# Design review: a nanobody against a Pseudomonadota HEAT repeat domain-containing protein

Target, a HEAT repeat domain-containing protein from Pseudomonadota: MINSAEEFMRLRSSQIKLEYDRSALEEVPIEVWYELVNDHPDYRQWVIHNKIVPLEILEYLYKIYSSLKLHIARKRKLSVELFERLSDDPDRYVRSIIAINRKTPLPLLERLMRDKVKDVAKSARRSHAERTKPAAPANNA

Starting nanobody, numbered sequentially along the chain: QVQLVESGGGLVQAGGSLRLSCAASGSRVRLKVRGWYRQAPGKQRELVAAIYPNGNTNYADSVKGRFTLSRDNAKNTVYLQMNSLKPEDTAVYYCNVMTIRDYWGQGTQVTVSS

All structures and outcomes here are computed predictions, and none was tested by experiment.

## Round 1

When we introduced R28->K + N54->L + I100->V into the binder, we saw far looser predicted binding. In the parent, here the starting design, R28 in CDR1 had rested against target I30 and Y34 and formed a salt bridge with target E56. N54 in CDR2 had only grazed target D39. I100 in CDR3 had nestled among target E59, Y62, E81, L82 and R85, with a backbone hydrogen bond to R85. The variant could not be placed reliably on the target, and no single swap could be blamed.

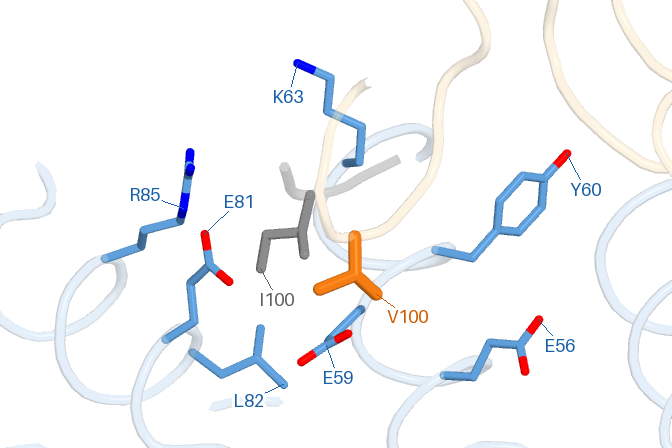
I100->V, with the variant laid onto the parent's pose, showing the old side chain in gray, the new one in orange and target residues including E59, E81, L82 and R85 in blue. The close-ups each come from a single predicted structure, whose polar contacts are dashed; a bond that most other predictions lack is treated as absent in the text.

## Round 2

With R28->K + K32->Y + V33->P applied to CDR1, contact with the target was predicted to weaken sharply. Binder K32 had lain against target Y34 and Y60 and, like binder R28, paired with target E56, while binder V33 had touched target I64. No dependable binding mode emerged. Tyrosine removed a positive charge and proline constrained the backbone, but their effects could not be separated from that of R28->K.

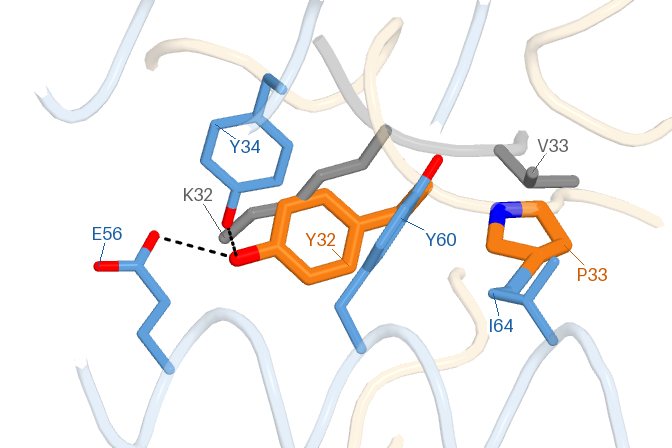
K32->Y + V33->P beside target Y34, E56, Y60 and I64.

## Round 3

L31->K was predicted to be detrimental to binding relative to the parent. This CDR1 leucine had leaned on target E31 and Y34, with a backbone hydrogen bond to target N38. With lysine, the binder's placement became uncertain. Although a glutamate lay nearby, the site probably valued a branched, nonpolar side chain against the tyrosine ring more than a complementary charge.

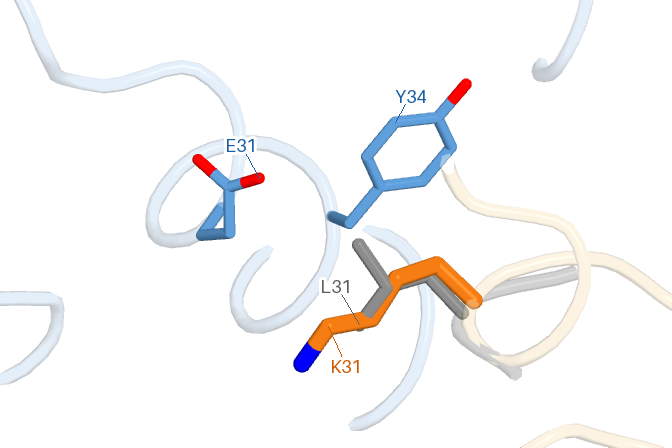
L31->K beside target E31 and Y34.

## Round 4

Introducing V33->I gave tighter predicted binding, and this variant became the parent. Valine in CDR1 had contacted target I64. Isoleucine kept that contact and added a backbone hydrogen bond to target Y60. Its extra carbon may have fitted the nonpolar surface better and settled the loop where the backbone could make that bond.

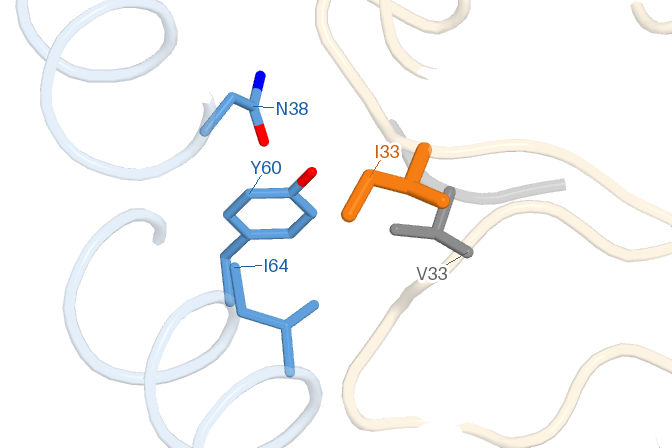
V33->I with target N38, Y60 and I64.

## Round 5

Once Y52->T + T99->I + I100->L was applied, the modelled hold on the target weakened greatly, and the parent stayed. Y52 in CDR2 had rested on target N38. In CDR3, T99 had just brushed target K63, and I100 had occupied the site around target Y62 and R85. The variant had no credible docked arrangement, so its contacts could not show which swap was responsible.

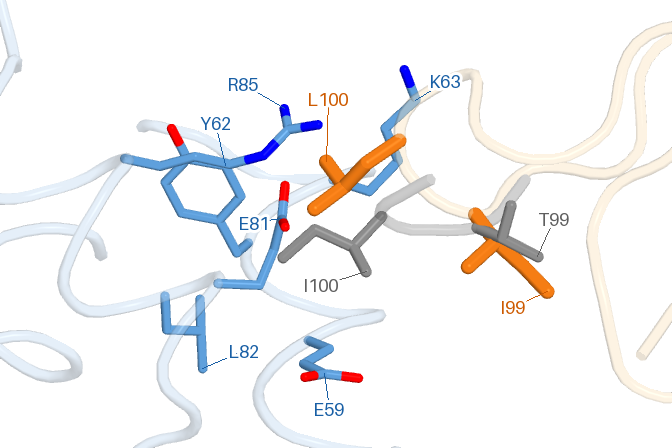
T99->I + I100->L laid onto the parent's pose, near target E59, Y62, K63, E81, L82 and R85.

## Round 6

Y52->T + N54->K + I100->L was predicted to benefit binding, and all three swaps were carried forward. Binder T52 gave up the tyrosine's contact with target N38. Binder N54 had by now been hydrogen bonding to target D39, and lysine made this a salt bridge. Binder L100 reproduced the isoleucine's contacts, including the backbone hydrogen bond to target R85.

The new charge pair was a plausible contributor, but no swap was isolated. Since Y52->T and I100->L had also appeared in round 5, suspicion for that loss fell on T99->I.

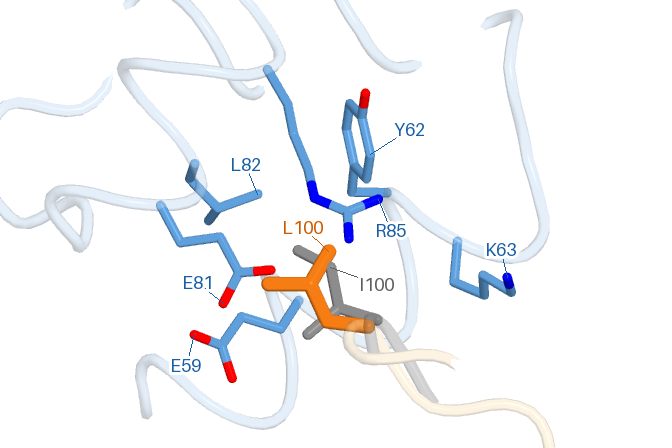
I100->L among target E59, Y62, K63, E81, L82 and R85.

## Round 7

When we introduced T99->I alone, predicted binding became far looser. The threonine had made only glancing contact with target K63, yet without it the binder found no settled position. So faint a contact did not explain the loss. In this parent, exchanging a hydroxyl for more nonpolar bulk may have disturbed the shape of CDR3.

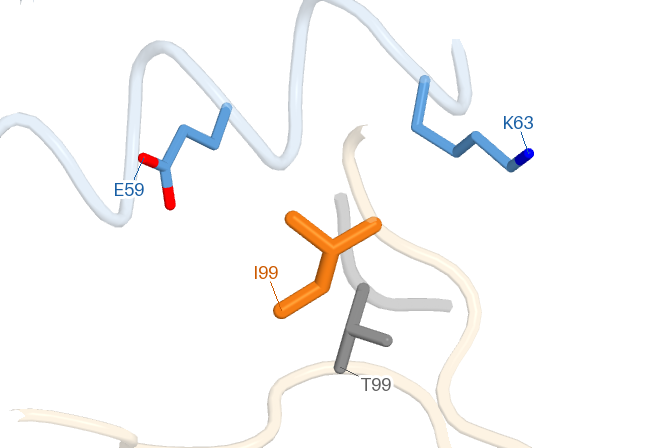
T99->I near target E59 and K63.

## Round 8

With R28->H applied, binding was expected to persist about unchanged, and the parent kept its arginine. Binder R28 had lain against target I30 and E56, forming a salt bridge with the latter. Histidine contacted target I30 and Y34 and hydrogen bonded to target E56. Ring packing and a hydrogen bond apparently made up for the charge pair.

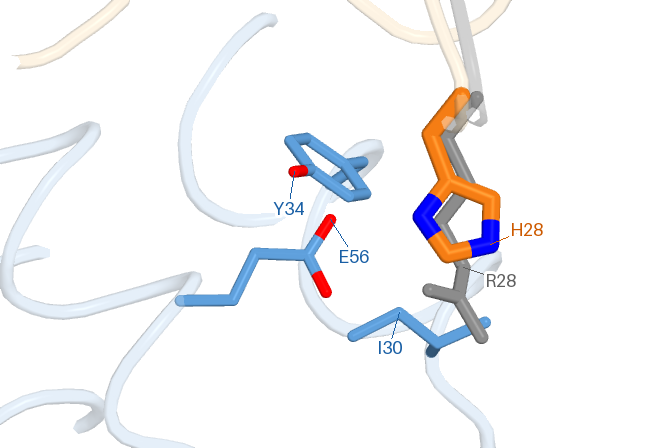
R28->H with target I30, Y34 and E56.

## Round 9

Relative to the parent, K54->S was computed to be beneficial for binding, and it was kept. The CDR2 lysine's packing and salt bridge with target D39 gave way to a hydrogen bond from serine to the same aspartate. Elsewhere, binder R101 gained a salt bridge with target E81. A short donor may have served the aspartate without the cost of ordering a long, flexible side chain, or let CDR3 seat better. A positive charge at binder position 54 was evidently dispensable.

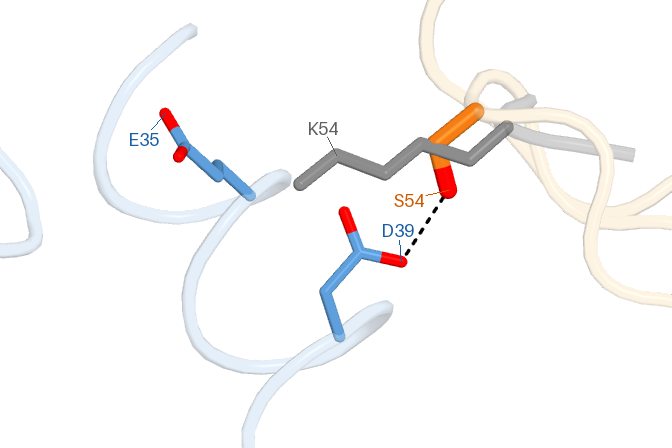
K54->S near target E35 and D39.

## Round 10

Introducing S54->K + T57->A + T99->I led to much looser predicted binding. In the parent, S54 had hydrogen bonded to target D39, T57 in CDR2 had made no lasting contact, and T99 had skimmed target K63. The variant's position on the target was unresolved. It reversed the previous gain and repeated a swap that had been costly in round 7, so the effect of T57->A remained unknown.

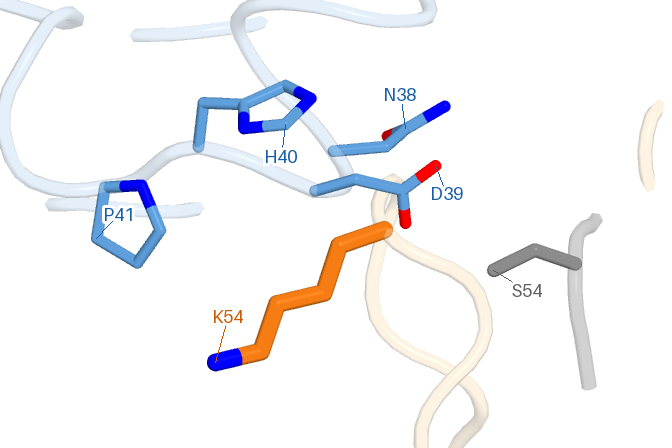
S54->K laid onto the parent's pose, beside target N38, D39, H40 and P41.

## Round 11

When T99->I was applied by itself to the parent carrying S54, predicted contact with the target again weakened severely. As in round 7, a residue that scarcely reached target K63 was changed and the complex could no longer be modelled with confidence. The improvement in CDR2 had not made this CDR3 swap tolerable.

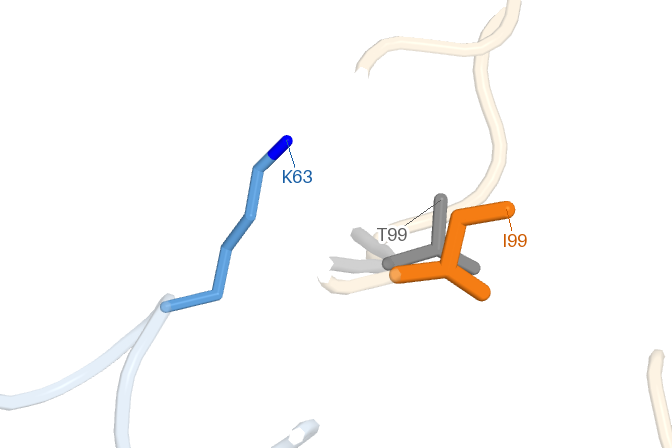
T99->I beside target K63.

## Round 12

L31->P + T99->I + L100->F was predicted to be highly detrimental to binding. Binder L31 had engaged target E31, Y34 and N38, binder T99 had grazed target K63, and binder L100 had sat among target E59, Y62, E81, L82 and R85. No trustworthy pose remained. Proline may have distorted CDR1 and phenylalanine may have been too bulky, but T99->I alone had already caused a large loss in this parent, so neither idea was established.

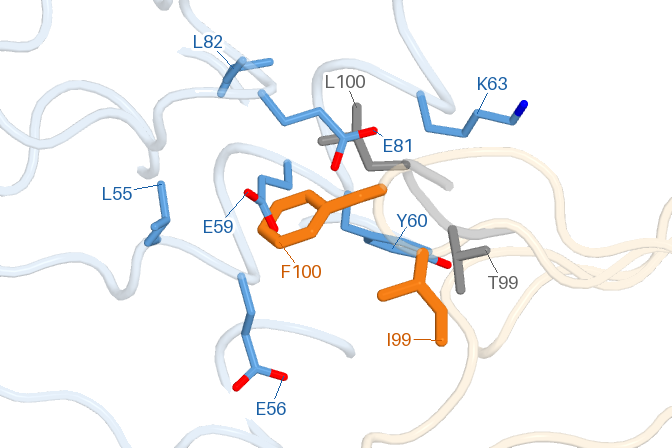
T99->I + L100->F laid onto the parent's pose, with target residues including E59, K63, E81 and L82.

## Round 13

When we introduced N56->R, predicted binding held about steady, and the swap was not kept. This CDR2 asparagine had been at the edge of contact with target D39. Arginine reached the backbone of target N38 with a hydrogen bond, but also brought its positive charge close to target R44. The new bond and the repulsion may have roughly cancelled.

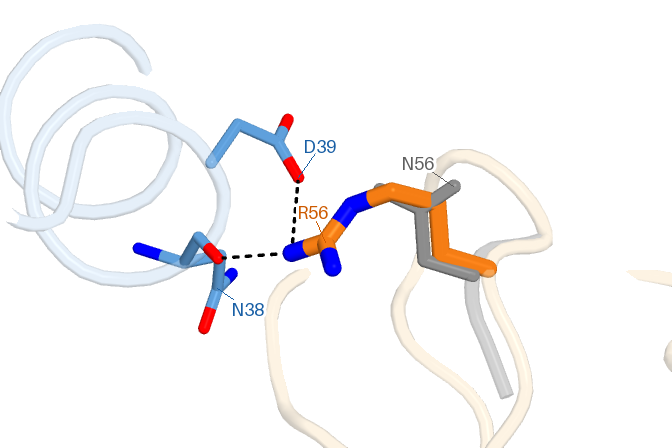
N56->R near target N38 and D39.

## Round 14

With K32->S applied, the grip on the target was expected to weaken greatly. In this parent, K32 had lain along target Y34 and Y60, without the salt bridge to target E56 seen at the start. The serine variant had no well-defined placement. This suggested that lysine's long hydrocarbon stem mattered as a surface for the aromatic rings, which serine was too short to supply, although the charge may also have helped.

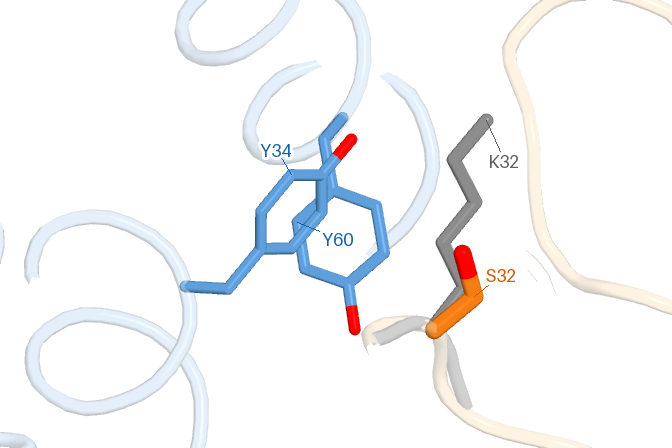
K32->S with target Y34 and Y60.

## Round 15

D102->E was computed to be strongly detrimental to binding relative to the parent. At this CDR3 position, both aspartate and glutamate formed a salt bridge with target K63, so the contacts did not account for the drop. One possibility was that keeping the pair with a longer side chain strained the loop.

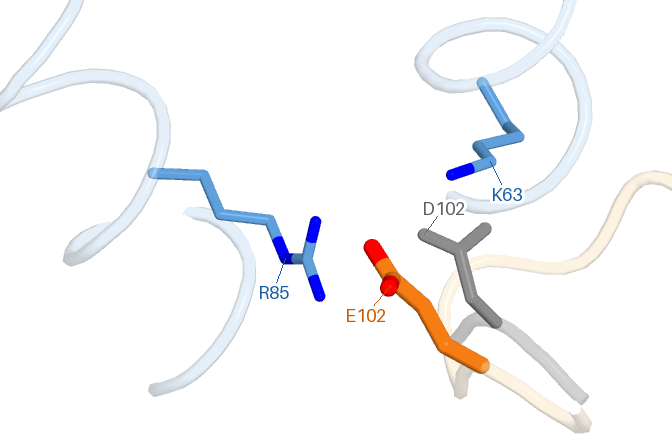
D102->E near target K63 and R85.

## Round 16

Introducing R34->M + T57->A + T99->I produced tighter predicted binding, and the variant became the parent. Binder positions 34 in CDR1 and 57 in CDR2 made no persistent target contact before or after, and I99 touched target K63 as lightly as threonine had. The visible gain was that binder R101 now also packed against target E81.

Every earlier variant with T99->I had fared badly, so its effect appeared to depend on the rest of the binder. T57->A had not rescued it in round 10, which pointed toward R34->M, perhaps through internal packing that supported CDR3. That remained an inference, since round 10 also carried S54->K and R34->M was never tried alone.

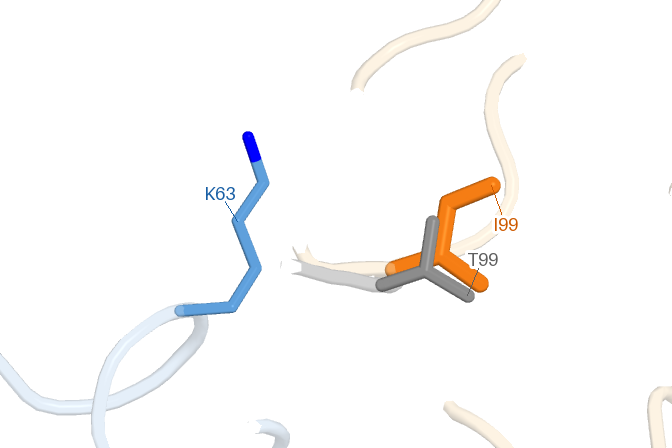
T99->I next to target K63.

## Round 17

When R28->G + I33->A + I99->T was applied, predicted binding weakened drastically, and the parent was retained. Glycine lost the arginine's contacts with target I30 and E56. Binder A33 touched target Y34 and Y60, but gave up target I64 and the backbone hydrogen bond to target Y60. Binder T99 gained a backbone hydrogen bond to target K63.

The whole binder shifted, and its L31 lost hold of target E31, Y34 and N38. New contacts did not compensate: binder K32 paired with target E56, binder L47 met target I64, and binder T52 met target Y34. Trimming the CDR1 side chains probably unseated that loop, though the three swaps were not separated.

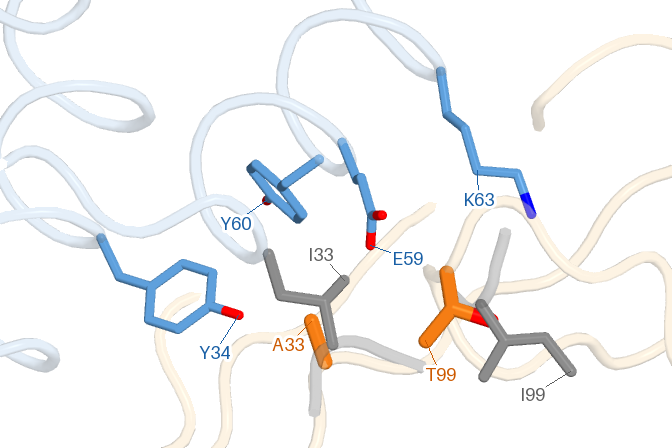
I33->A + I99->T, with the old binder laid onto the new pose, near target Y34, E59, Y60 and K63.

## The final design

The best design came from round 16: QVQLVESGGGLVQAGGSLRLSCAASGSRVRLKIMGWYRQAPGKQRELVAAITPSGNANYADSVKGRFTLSRDNAKNTVYLQMNSLKPEDTAVYYCNVMILRDYWGQGTQVTVSS

It carried V33->I + R34->M + Y52->T + N54->S + T57->A + T99->I + I100->L and was predicted to bind far better than the start, with a confidently modelled interface on the target's helices. In this final model, binder T52 and P53 both rested on target N38, and T52 joined S54 in hydrogen bonding to target D39.

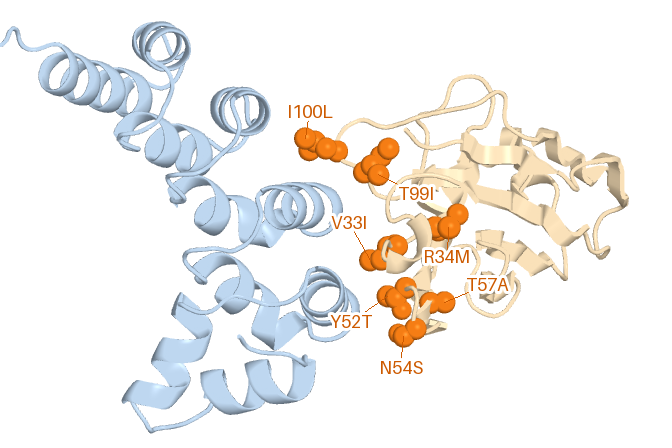
The whole final complex, with the target in pale blue, the binder in pale orange and side chains that differ from the start as orange spheres.

## What this target wants from a binder

In CDR1, the predictions favored side chains large enough to cover the target's nonpolar and aromatic surface: leucine at 31 against target Y34, a long lysine at 32 against target Y34 and Y60, and isoleucine at 33 against target I64. Binder position 28 accepted arginine or histidine, each able to touch target I30 and bond to target E56.

In CDR2, they favored a small hydrogen bond donor facing target D39, with serine preferred to lysine at 54. In CDR3, they favored leucine or isoleucine at 100 in the site around target Y62 and R85, and aspartate at 102 for target K63. Binder M98, against target K63 and I64, and binder R101, paired with target E81, also carried the interface but were never varied.

The predictions argued against binder L31->K, K32->S and D102->E, each harmful alone. Prolines in CDR1, stripped-down side chains at 28 and 33, and phenylalanine at 100 appeared only in losing combinations, so the case against them was weaker. Isoleucine at binder position 99 was favored only alongside M34 and A57, making those three best kept together.